# Antibody Fv designs against a DUF4440 protein

The target is a DUF4440 domain-containing protein from Bacteroidota.

Target sequence: MRNCVLTLLLLSLSYFAIAQSKADQDEIYGILNRQNGDWNRGDVKSFMKGYWESDSLMFVGKNGVTYGYNQTYENYLKRYPDRASMGTLKFEFINLTFPAKNAAFLVGKWNLTRPEKGDIGGHYTLLWKKIKGKWLIICDHSS

Starting Fv, with heavy (HC) and light (LC) chains each numbered sequentially: VH: QVQLVQSGAEVKKPGSSVKVSCKASGGTSDSKVFHWVRQAPGQGLEWIGRINAKNGKTNYNQKFKGRATITADKSTSTAYMELSSLRSEDTAVYYCARLFVKKGRYRKYWGQGTLVTVSS VL: QIQLTQSPSSLSASVGDRVTITCSASSSVNEIYWYQQKPGKAPKAWIYYTNNLYSGVPSRFSGSGSGTDYTLTISSLQPEDFATYYCQQLFEPPYTFGGGTKVEIK

Co-folded model of the target and the binder:
């Protein structure tokens, strides 16, 4: 009797853990797909909603580290001042891992198709943290 | 003043090749992309391909892949479009087009066109 | 490949008429570009990013739309507006044009 109950409890816990991981993956990919759509509408303000709204946010680019949500937003506006510069964004998701329950690490590629200004692209890594029930990007390293 | 100046009209026999040039002058731009478009007599506009003259990367309309070759010379600000294995259906005016940007102002320029006539 | 269907293919109108030309994409695009072409001439860039007029384009022209459905409108047709108008998508290669709309004198 006790051994059967313990076995059933362990099986149900494994099932819930698998379901939790799937839900977290779906949320993270959903945020990135929403960002992709926001970019392609020219909506940088909405695109920023994927990022942690904090002075501690890190964005690592070719010219060094930007600290803070507001400075990251201003840098996007300076670098991409119009639709020709923004182009059409496409993400390719390479790998997503969960080093902890509330932490995720995503590796991907990005491409901006810019018919008039020429295409640019690269790779990125995103460190995510689940903060108050929401997955947010806390460090973006794009090259 | 900004201009795209194309090479002159050509008459070609079926099975031969043609190379059309397009020289950009009179402006500065972050954009180095040339587009090639053609228009057969009495017909609409058909996109052939583009080249990023900064890095040589091209995209082609699949219809022309294997027959069209687009190149650029960055030092002379000139793009070239070569079409091989010409047929009578290739008779058209061939245009180059390019966006110029100066102080946030956008101007899209077209070359004057190059008539290519393919006849036996 | 994204197809652009312009409607109508031709129209006859009088000076002063309001004219509307449509451009329908076979799948969603971000924006549409418009060109004006007169016989024997190269096309001229007319509207970019759906609703922005290039410099020198008269204010009687406007563009609108989203997704798959886009329009070019001339609020009061003038003699110099009789031309063929083409739409183009720059969303994905091949960067296709619509079939054109010829605007003629009635």
């Amino acid at each position: 009797m006790r051994n059967c109950v313990l076995t059933l409890l362990l099986l149900s816990l494994s099932y819930f853990a698998i379901a939790q991981s799937k839900a977290d993956q779906d949320e993270i990919y959903g945020i990135l797909n929403r960002q992709n759509g926001d970019w392609n509408r020219g909506d940088v303000k909405s695109f920023m909603k994927g990022y942690w709204e904090s002075d501690s946010l890190m964005f690592v680019g070719k010219n060094g580290v930007t600290y803070g949500y507001n400075q990251t937003y201003e840098n996007y506006l300076k670098r991409y001042p119009d639709r020709a510069s923004m182009g059409t964004l496409k993400f390719e998701f390479i790998n997503l891992t969960f080093p902890a329950k509330n932490a995720a690490f995503l590796v991907g590629k990005w491409n901006l198709t810019r018919p008039e200004k020429g295409d640019i692209g690269g790779h990125y890594t995103l460190l995510w943290k689940k903060i108050k029930g929401k997955w947010l990007i806390i460090c973006d390293h794009s090259s | 003043q900004v201009q795209l100046v194309q090479s002159g009209a050509e008459v070609k026999k079926p099975g031969s090749s043609v190379k059309v040039s397009c020289k950009a002058s009179g402006g500065t731009s972050d954009s180095k992309v040339f587009h090639w478009v053609r228009q057969a007599p009495g017909q609409g506009l058909e996109w052939i391909g583009r080249i990023n003259a900064k890095n040589g990367k091209t995209n082609y309309n699949q219809k022309f892949k294997g027959r069209a070759t687009i190149t650029a010379d960055k030092s002379t600000s000139t793009a070239y479009m070569e079409l091989s294995s010409l047929r009578s259906e290739d008779t058209a005016v061939y245009y180059c087009a390019r966006l110029f940007v100066k102080k946030g102002r956008y101007r899209k320029y077209w070359g004057q066109g190059t008539l290519v006539t393919v006849s036996s | 490949q994204i197809q652009l269907t312009q409607s109508p293919s031709s129209l006859s109108a009088s000076v002063g008429d309001r004219v509307t030309i449509t451009c329908s994409a076979s799948s969603s695009v971000n924006e549409i570009y418009w060109y004006q072409q007169k016989p024997g001439k190269a096309p001229k860039a007319w509207i970019y990013y759906t609703n922005n007029l290039y410099s020198g384009v008269p204010s009687r022209f406007s563009g609108s739309g989203s997704g798959t459905d886009y329009t070019l409108t001339i609020s009061s047709l003038q003699p110099e507006d009789f031309a063929t108008y083409y739409c183009q998508q720059l969303f994905e290669p091949p960067y296709t044009f619509g079939g054109g709309t010829k605007v003629e004198i009635k």

All structures and binding effects here are computed predictions, not measurements.

## HC and LC contacts around target Glu116 and Thr88

Design 1. Predicted consequence of HC p.His35Trp + HC p.Tyr106Arg: strengthened binding. In CDR-H1, Trp35 keeps histidine's hydrogen bond to the target Pro115 backbone, and its larger ring also rests against Pro115 and Glu116. In CDR-H3, Tyr106 contacts target Asp82 and Ala84, whereas Arg106 forms a salt bridge with Glu116. Either the packing or the charge pairing could explain the gain. This design becomes the reference, the best so far, on which further swaps are made.

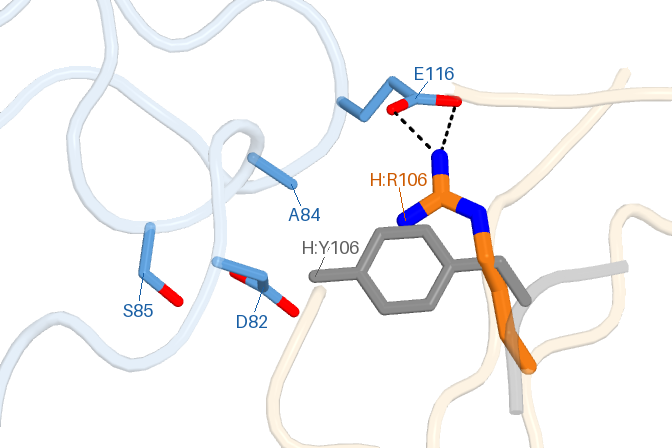
HC p.Tyr106Arg near target Asp82, Ala84 and Glu116, with the old side chain gray, the new one orange and target residues blue. Here and below, any dashes link polar atoms that lie close in one sampled model; the text goes by what most predictions agree on, which may be fewer bonds.

Design 2. Variant HC p.Val33Asn + LC p.Tyr54Trp is modelled as a severely compromised binder. In the reference, HC Val33 lies against target Glu116 and Lys117, while LC Tyr54 in CDR-L2 only grazes Glu116. The variant cannot be placed reliably, so its contacts are unknown. Polar asparagine may be a poor substitute for valine's compact nonpolar surface, though the tryptophan could also be responsible.

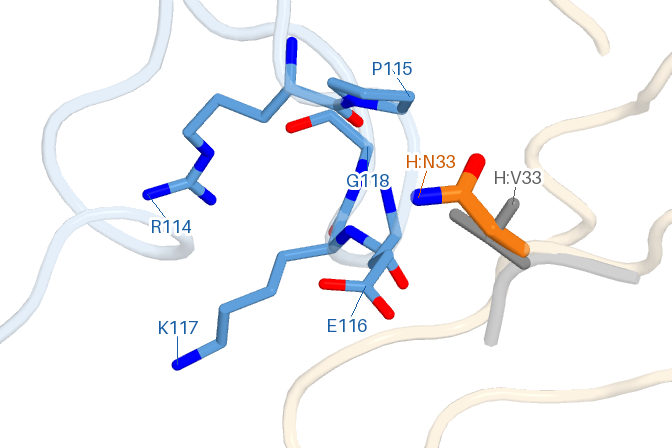
HC p.Val33Asn, overlaid on the reference pose, beside target Arg114 through Gly118.

Design 3. Against the reference, HC p.Arg106Tyr + LC p.Phe91Tyr likely loses on predicted binding. The restored HC tyrosine leans on target Lys117, and this position's salt bridge to Glu116 disappears. In CDR-L3, position 91 gives up its faint contact with target Thr88. Extra packing by HC Leu99 and Lys108 apparently does not make up for these losses.

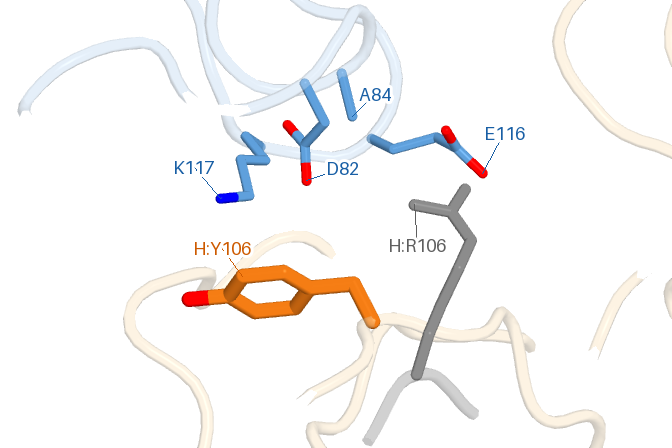
HC p.Arg106Tyr with target Asp82, Ala84, Glu116 and Lys117.

## The LC edge near target Asn40

Design 4. The LC p.Asn30Val + LC p.Phe91Asn variant is predicted to bind the target better. In CDR-L1, position 30 trades a hydrogen bond to the target Asn40 backbone for packing against Arg41. LC Asn91, like the phenylalanine before it, only brushes target Thr88. Valine may suit the nonpolar stem of arginine, or shedding a little-used aromatic ring may help. Both swaps enter the reference.

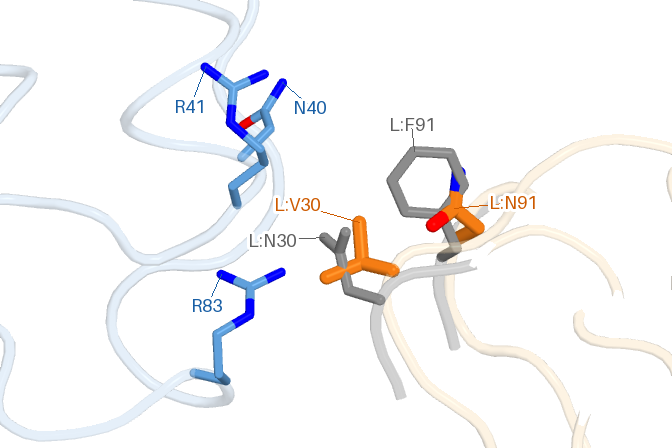
LC p.Asn30Val + LC p.Phe91Asn with target Asn40, Arg41 and Arg83.

## The target loop from Arg114 to Asp119

Design 5. In the prediction, HC p.Ser31Gly + HC p.Val33Trp + HC p.Lys108Gly seems to hurt binding badly. All three original residues meet target Glu116: Ser31 hydrogen-bonds to its backbone, Val33 sits against it and Lys108 pairs with its charge. No dependable complex emerges for the variant. Plausibly the glycines remove polar anchors and loosen the binder's loops, while tryptophan crowds a valine-sized space.

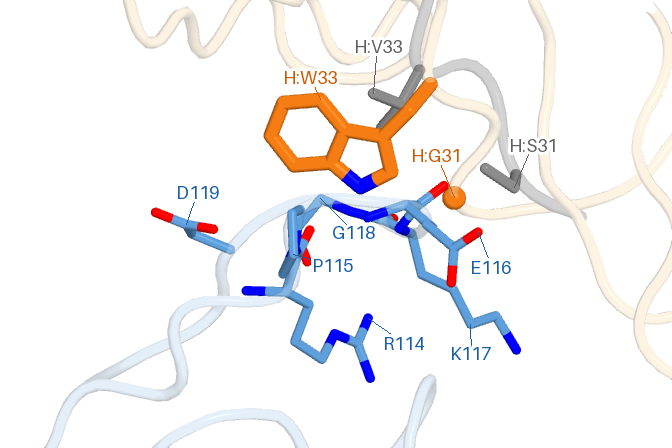
HC p.Val33Trp + HC p.Ser31Gly, overlaid on the reference pose, beside target Arg114 through Asp119.

Design 6. Expected consequence of HC p.Val33Trp + HC p.Arg50Lys + LC p.Tyr95Arg: greatly weakened binding. In the reference, Arg50 in CDR-H2 hydrogen-bonds to the target Arg114 backbone, touches Pro115 and forms a salt bridge with Asp119. LC Tyr95 also covers that proline, and HC Val33 meets the next two target residues. The variant's placement is uncertain. Lysine lacks arginine's broad hydrogen-bonding head, but bulk at HC 33 or charge at LC 95 could matter as much.

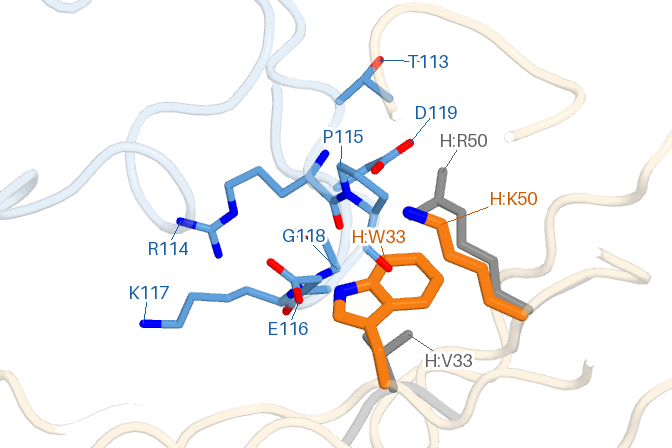
HC p.Val33Trp + HC p.Arg50Lys, overlaid on the reference pose, beside target Thr113 through Asp119.

## The LC face over target Arg83 and Pro115

Design 7. Variant LC p.Glu31Tyr + LC p.Leu90Ile + LC p.Tyr95Phe behaves as a compromised binder in the model. LC Tyr31 replaces a salt bridge to target Arg83 with packing and hydrogen bonds to both Arg83 and Asn40. LC Ile90 keeps leucine's contact with target Pro115 but loses Glu116, and LC Phe95 reaches Thr113 as well as Pro115. The new neutral contacts may be worth less than the lost charge pair and leucine's fit.

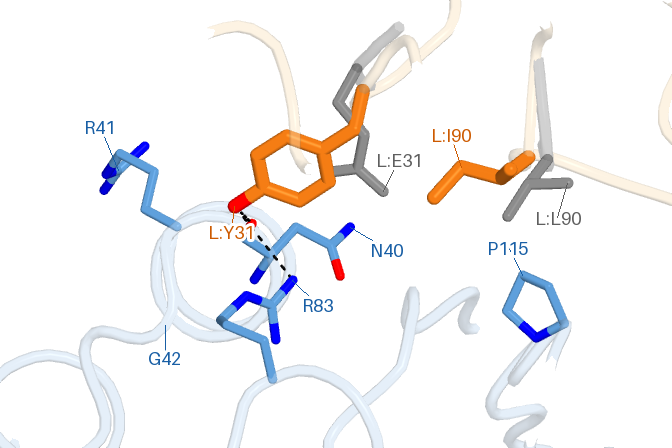
LC p.Glu31Tyr + LC p.Leu90Ile near target Asn40, Arg83 and Pro115, with the reference binder overlaid on the new pose.

Design 8. Against the reference, HC p.Arg106Lys + LC p.Leu90Ile + LC p.Asn91Gly likely loses heavily on computed binding. HC Lys106 pairs with target Asp82 instead of Glu116. LC Ile90 and HC Trp35 both stop packing against Glu116, while LC Gly91 stays marginal. LC Tyr49 also loses its hydrogen bond to target Ala84. A looser hold on Glu116 is a plausible cause, despite a new contact from LC Tyr33.

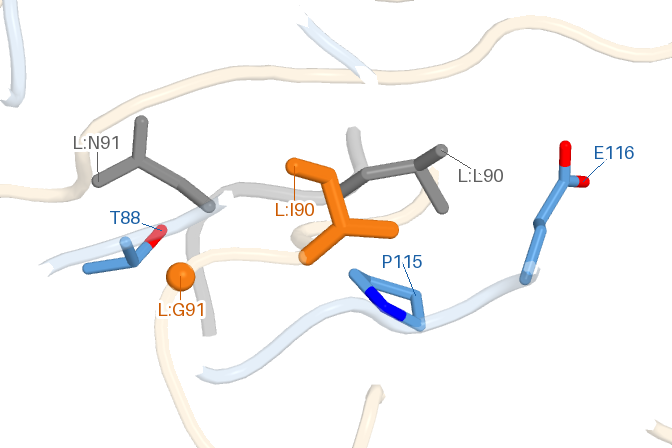
LC p.Leu90Ile + LC p.Asn91Gly with target Thr88, Pro115 and Glu116.

## The rim near target Gly118 and Asn40

Design 9. The HC p.Asn52Asp + HC p.Lys103Arg + LC p.Pro93Ala variant is expected to bind the target better. In CDR-H2, Asn52 skims target Gly118, and Asp52 is similarly tenuous along Lys117 to Asp119. HC 103 and LC 93 make no lasting target contact before or after, so the contacts do not explain the gain. All three swaps join the reference.

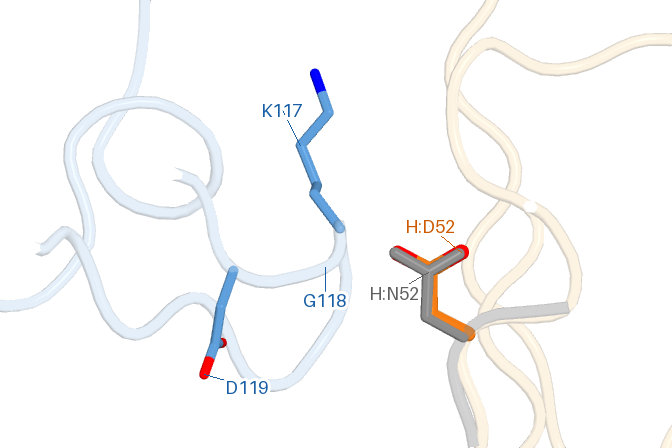
HC p.Asn52Asp beside target Lys117, Gly118 and Asp119.

Design 10. As modelled, HC p.Ser31Met + HC p.Arg106Leu + LC p.Val30Gln seems to hurt binding greatly. HC Met31 and Leu106 both lie against target Lys117, without the backbone hydrogen bond and salt bridge that serine and arginine make to Glu116. LC Gln30 meets target Asn40 more fully than valine does. Nonpolar contact appears to be a poor trade for polar bonds to Glu116.

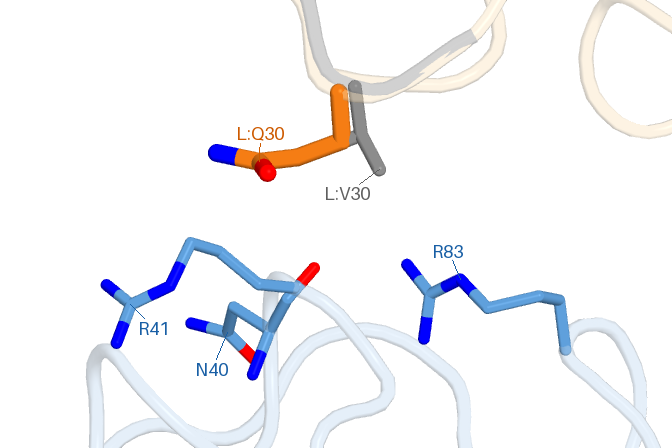
LC p.Val30Gln with target Asn40, Arg41 and Arg83.

## CDR-L2 and target Asp82 to Ala84

Design 11. Computed consequence of HC p.Arg106Lys + LC p.Tyr49Asn + LC p.Tyr95Phe: much weaker binding. HC Lys106 again turns from target Glu116 to Asp82, suggesting that positive charge alone does not reproduce arginine's geometry. LC Tyr49 spans target Asp82 and Arg83 and hydrogen-bonds to the Ala84 backbone, whereas the shorter asparagine retains only Arg83. LC Phe95 again adds target Thr113 to its Pro115 contact.

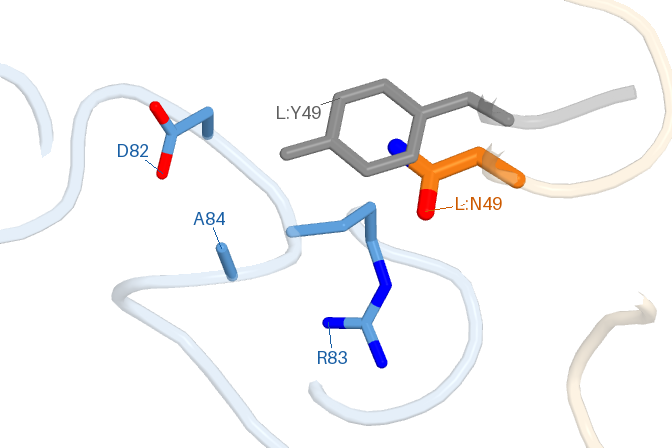
LC p.Tyr49Asn with target Asp82, Arg83 and Ala84.

Design 12. Variant HC p.Val33Ala + LC p.Tyr49Trp is predicted to be a badly compromised binder. It has no trustworthy bound arrangement. Alanine may be too small to maintain valine's packing against target Glu116 and Lys117, and tryptophan lacks tyrosine's hydroxyl for bonding to the Ala84 backbone.

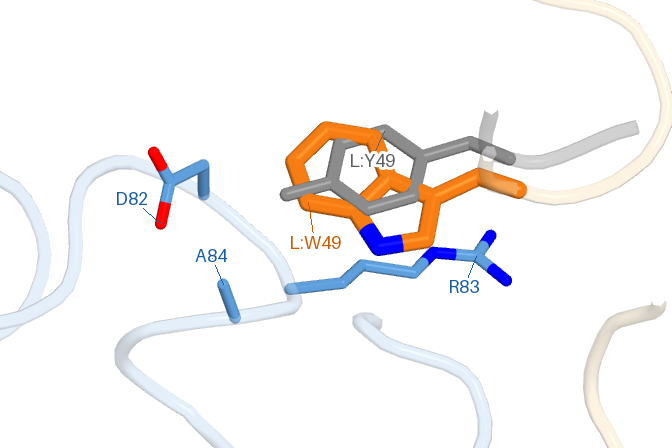
LC p.Tyr49Trp with target Asp82, Arg83 and Ala84.

## The HC–LC cleft around target Glu116

Design 13. Against the reference, HC p.Leu99Tyr + LC p.Leu90Tyr likely loses by a wide margin on predicted binding. Both tyrosines keep the leucines' contact with target Glu116, and LC Tyr90 also meets Pro115. However, HC Trp35 loses its packing against Glu116, and LC Tyr49 loses target Asp82. The larger rings may be displacing their neighbours.

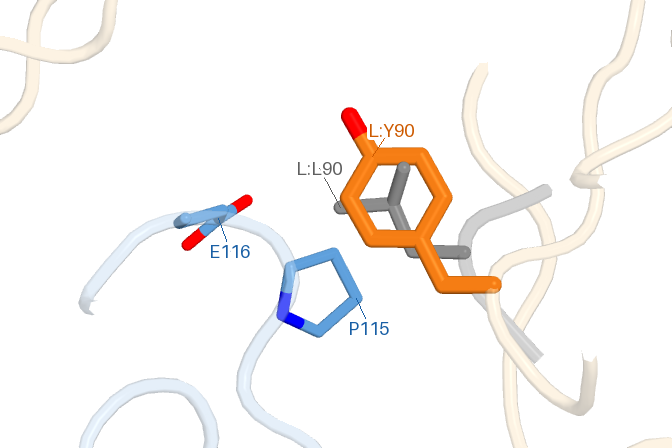
LC p.Leu90Tyr with target Pro115 and Glu116.

Design 14. The HC p.Trp35Leu + HC p.Leu99Lys variant is computed to bind the target far worse. Both original residues flank target Glu116, and the variant finds no convincing position. Leucine cannot supply tryptophan's hydrogen bond to target Pro115, and burying lysine at HC 99 may be costly even beside a glutamate.

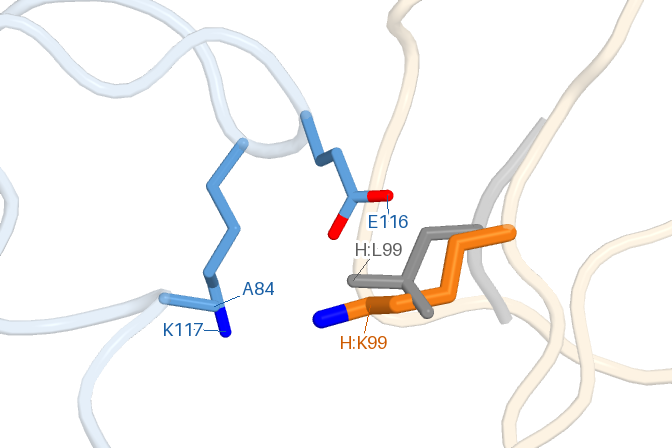
HC p.Leu99Lys with target Ala84, Glu116 and Lys117.

Design 15. In the model, HC p.Lys108Leu + LC p.Asn91Thr seems to hurt binding severely. The bound geometry is unresolved, but leucine cannot keep the salt bridge from HC Lys108 to target Glu116. Since LC Asn91 hardly reaches target Thr88, the lost charge is the likelier cause, though neither swap is tested alone.

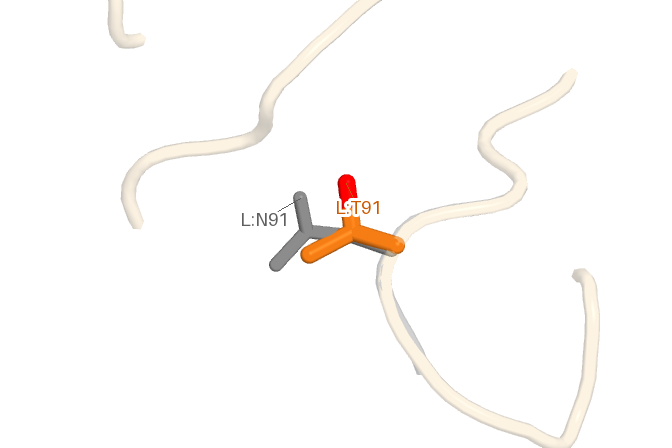
LC p.Asn91Thr, overlaid on the reference pose, with no target residue close enough to draw.

## The whole interface

Design 9 is the best overall, combining the swaps of designs 1, 4 and 9. Its predicted binding is far better than that of the starting Fv, and its interface is modelled with moderate confidence.

Final Fv: VH: QVQLVQSGAEVKKPGSSVKVSCKASGGTSDSKVFWWVRQAPGQGLEWIGRIDAKNGKTNYNQKFKGRATITADKSTSTAYMELSSLRSEDTAVYYCARLFVKRGRRRKYWGQGTLVTVSS VL: QIQLTQSPSSLSASVGDRVTITCSASSSVVEIYWYQQKPGKAPKAWIYYTNNLYSGVPSRFSGSGSGTDYTLTISSLQPEDFATYYCQQLNEAPYTFGGGTKVEIK

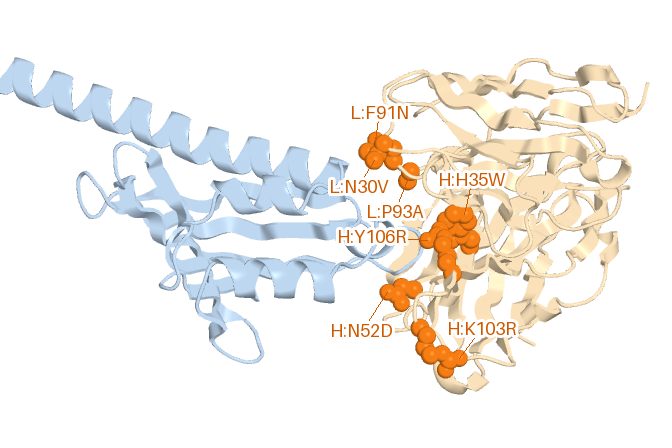
The final complex, with the target pale blue, the binder pale orange and side chains that differ from the start as orange spheres.

The predictions favor a binder that surrounds target Pro115 and Glu116. HC Arg106 and Lys108 supply positive partners for the glutamate, HC Ser31 and Trp35 hydrogen-bond to the loop backbone, and HC Arg50 adds a salt bridge to target Asp119. Moderately sized aliphatic residues, HC Val33, HC Leu99 and LC Leu90, provide packing, while HC Trp35 and LC Tyr95 set aromatic rings against the proline. At target Asp82 to Ala84, the favored partners are acidic LC Glu31 and the ring and hydroxyl of LC Tyr49.

Because swaps always come in groups, these preferences are inferences. The predictions disfavor designs that remove the salt bridges, substitute lysine for the contacting arginines, replace HC Val33 or LC Tyr49, or reshape the leucines beside target Glu116. The periphery, including LC 30, 91 and 93 and HC 52 and 103, appears to leave more room for change.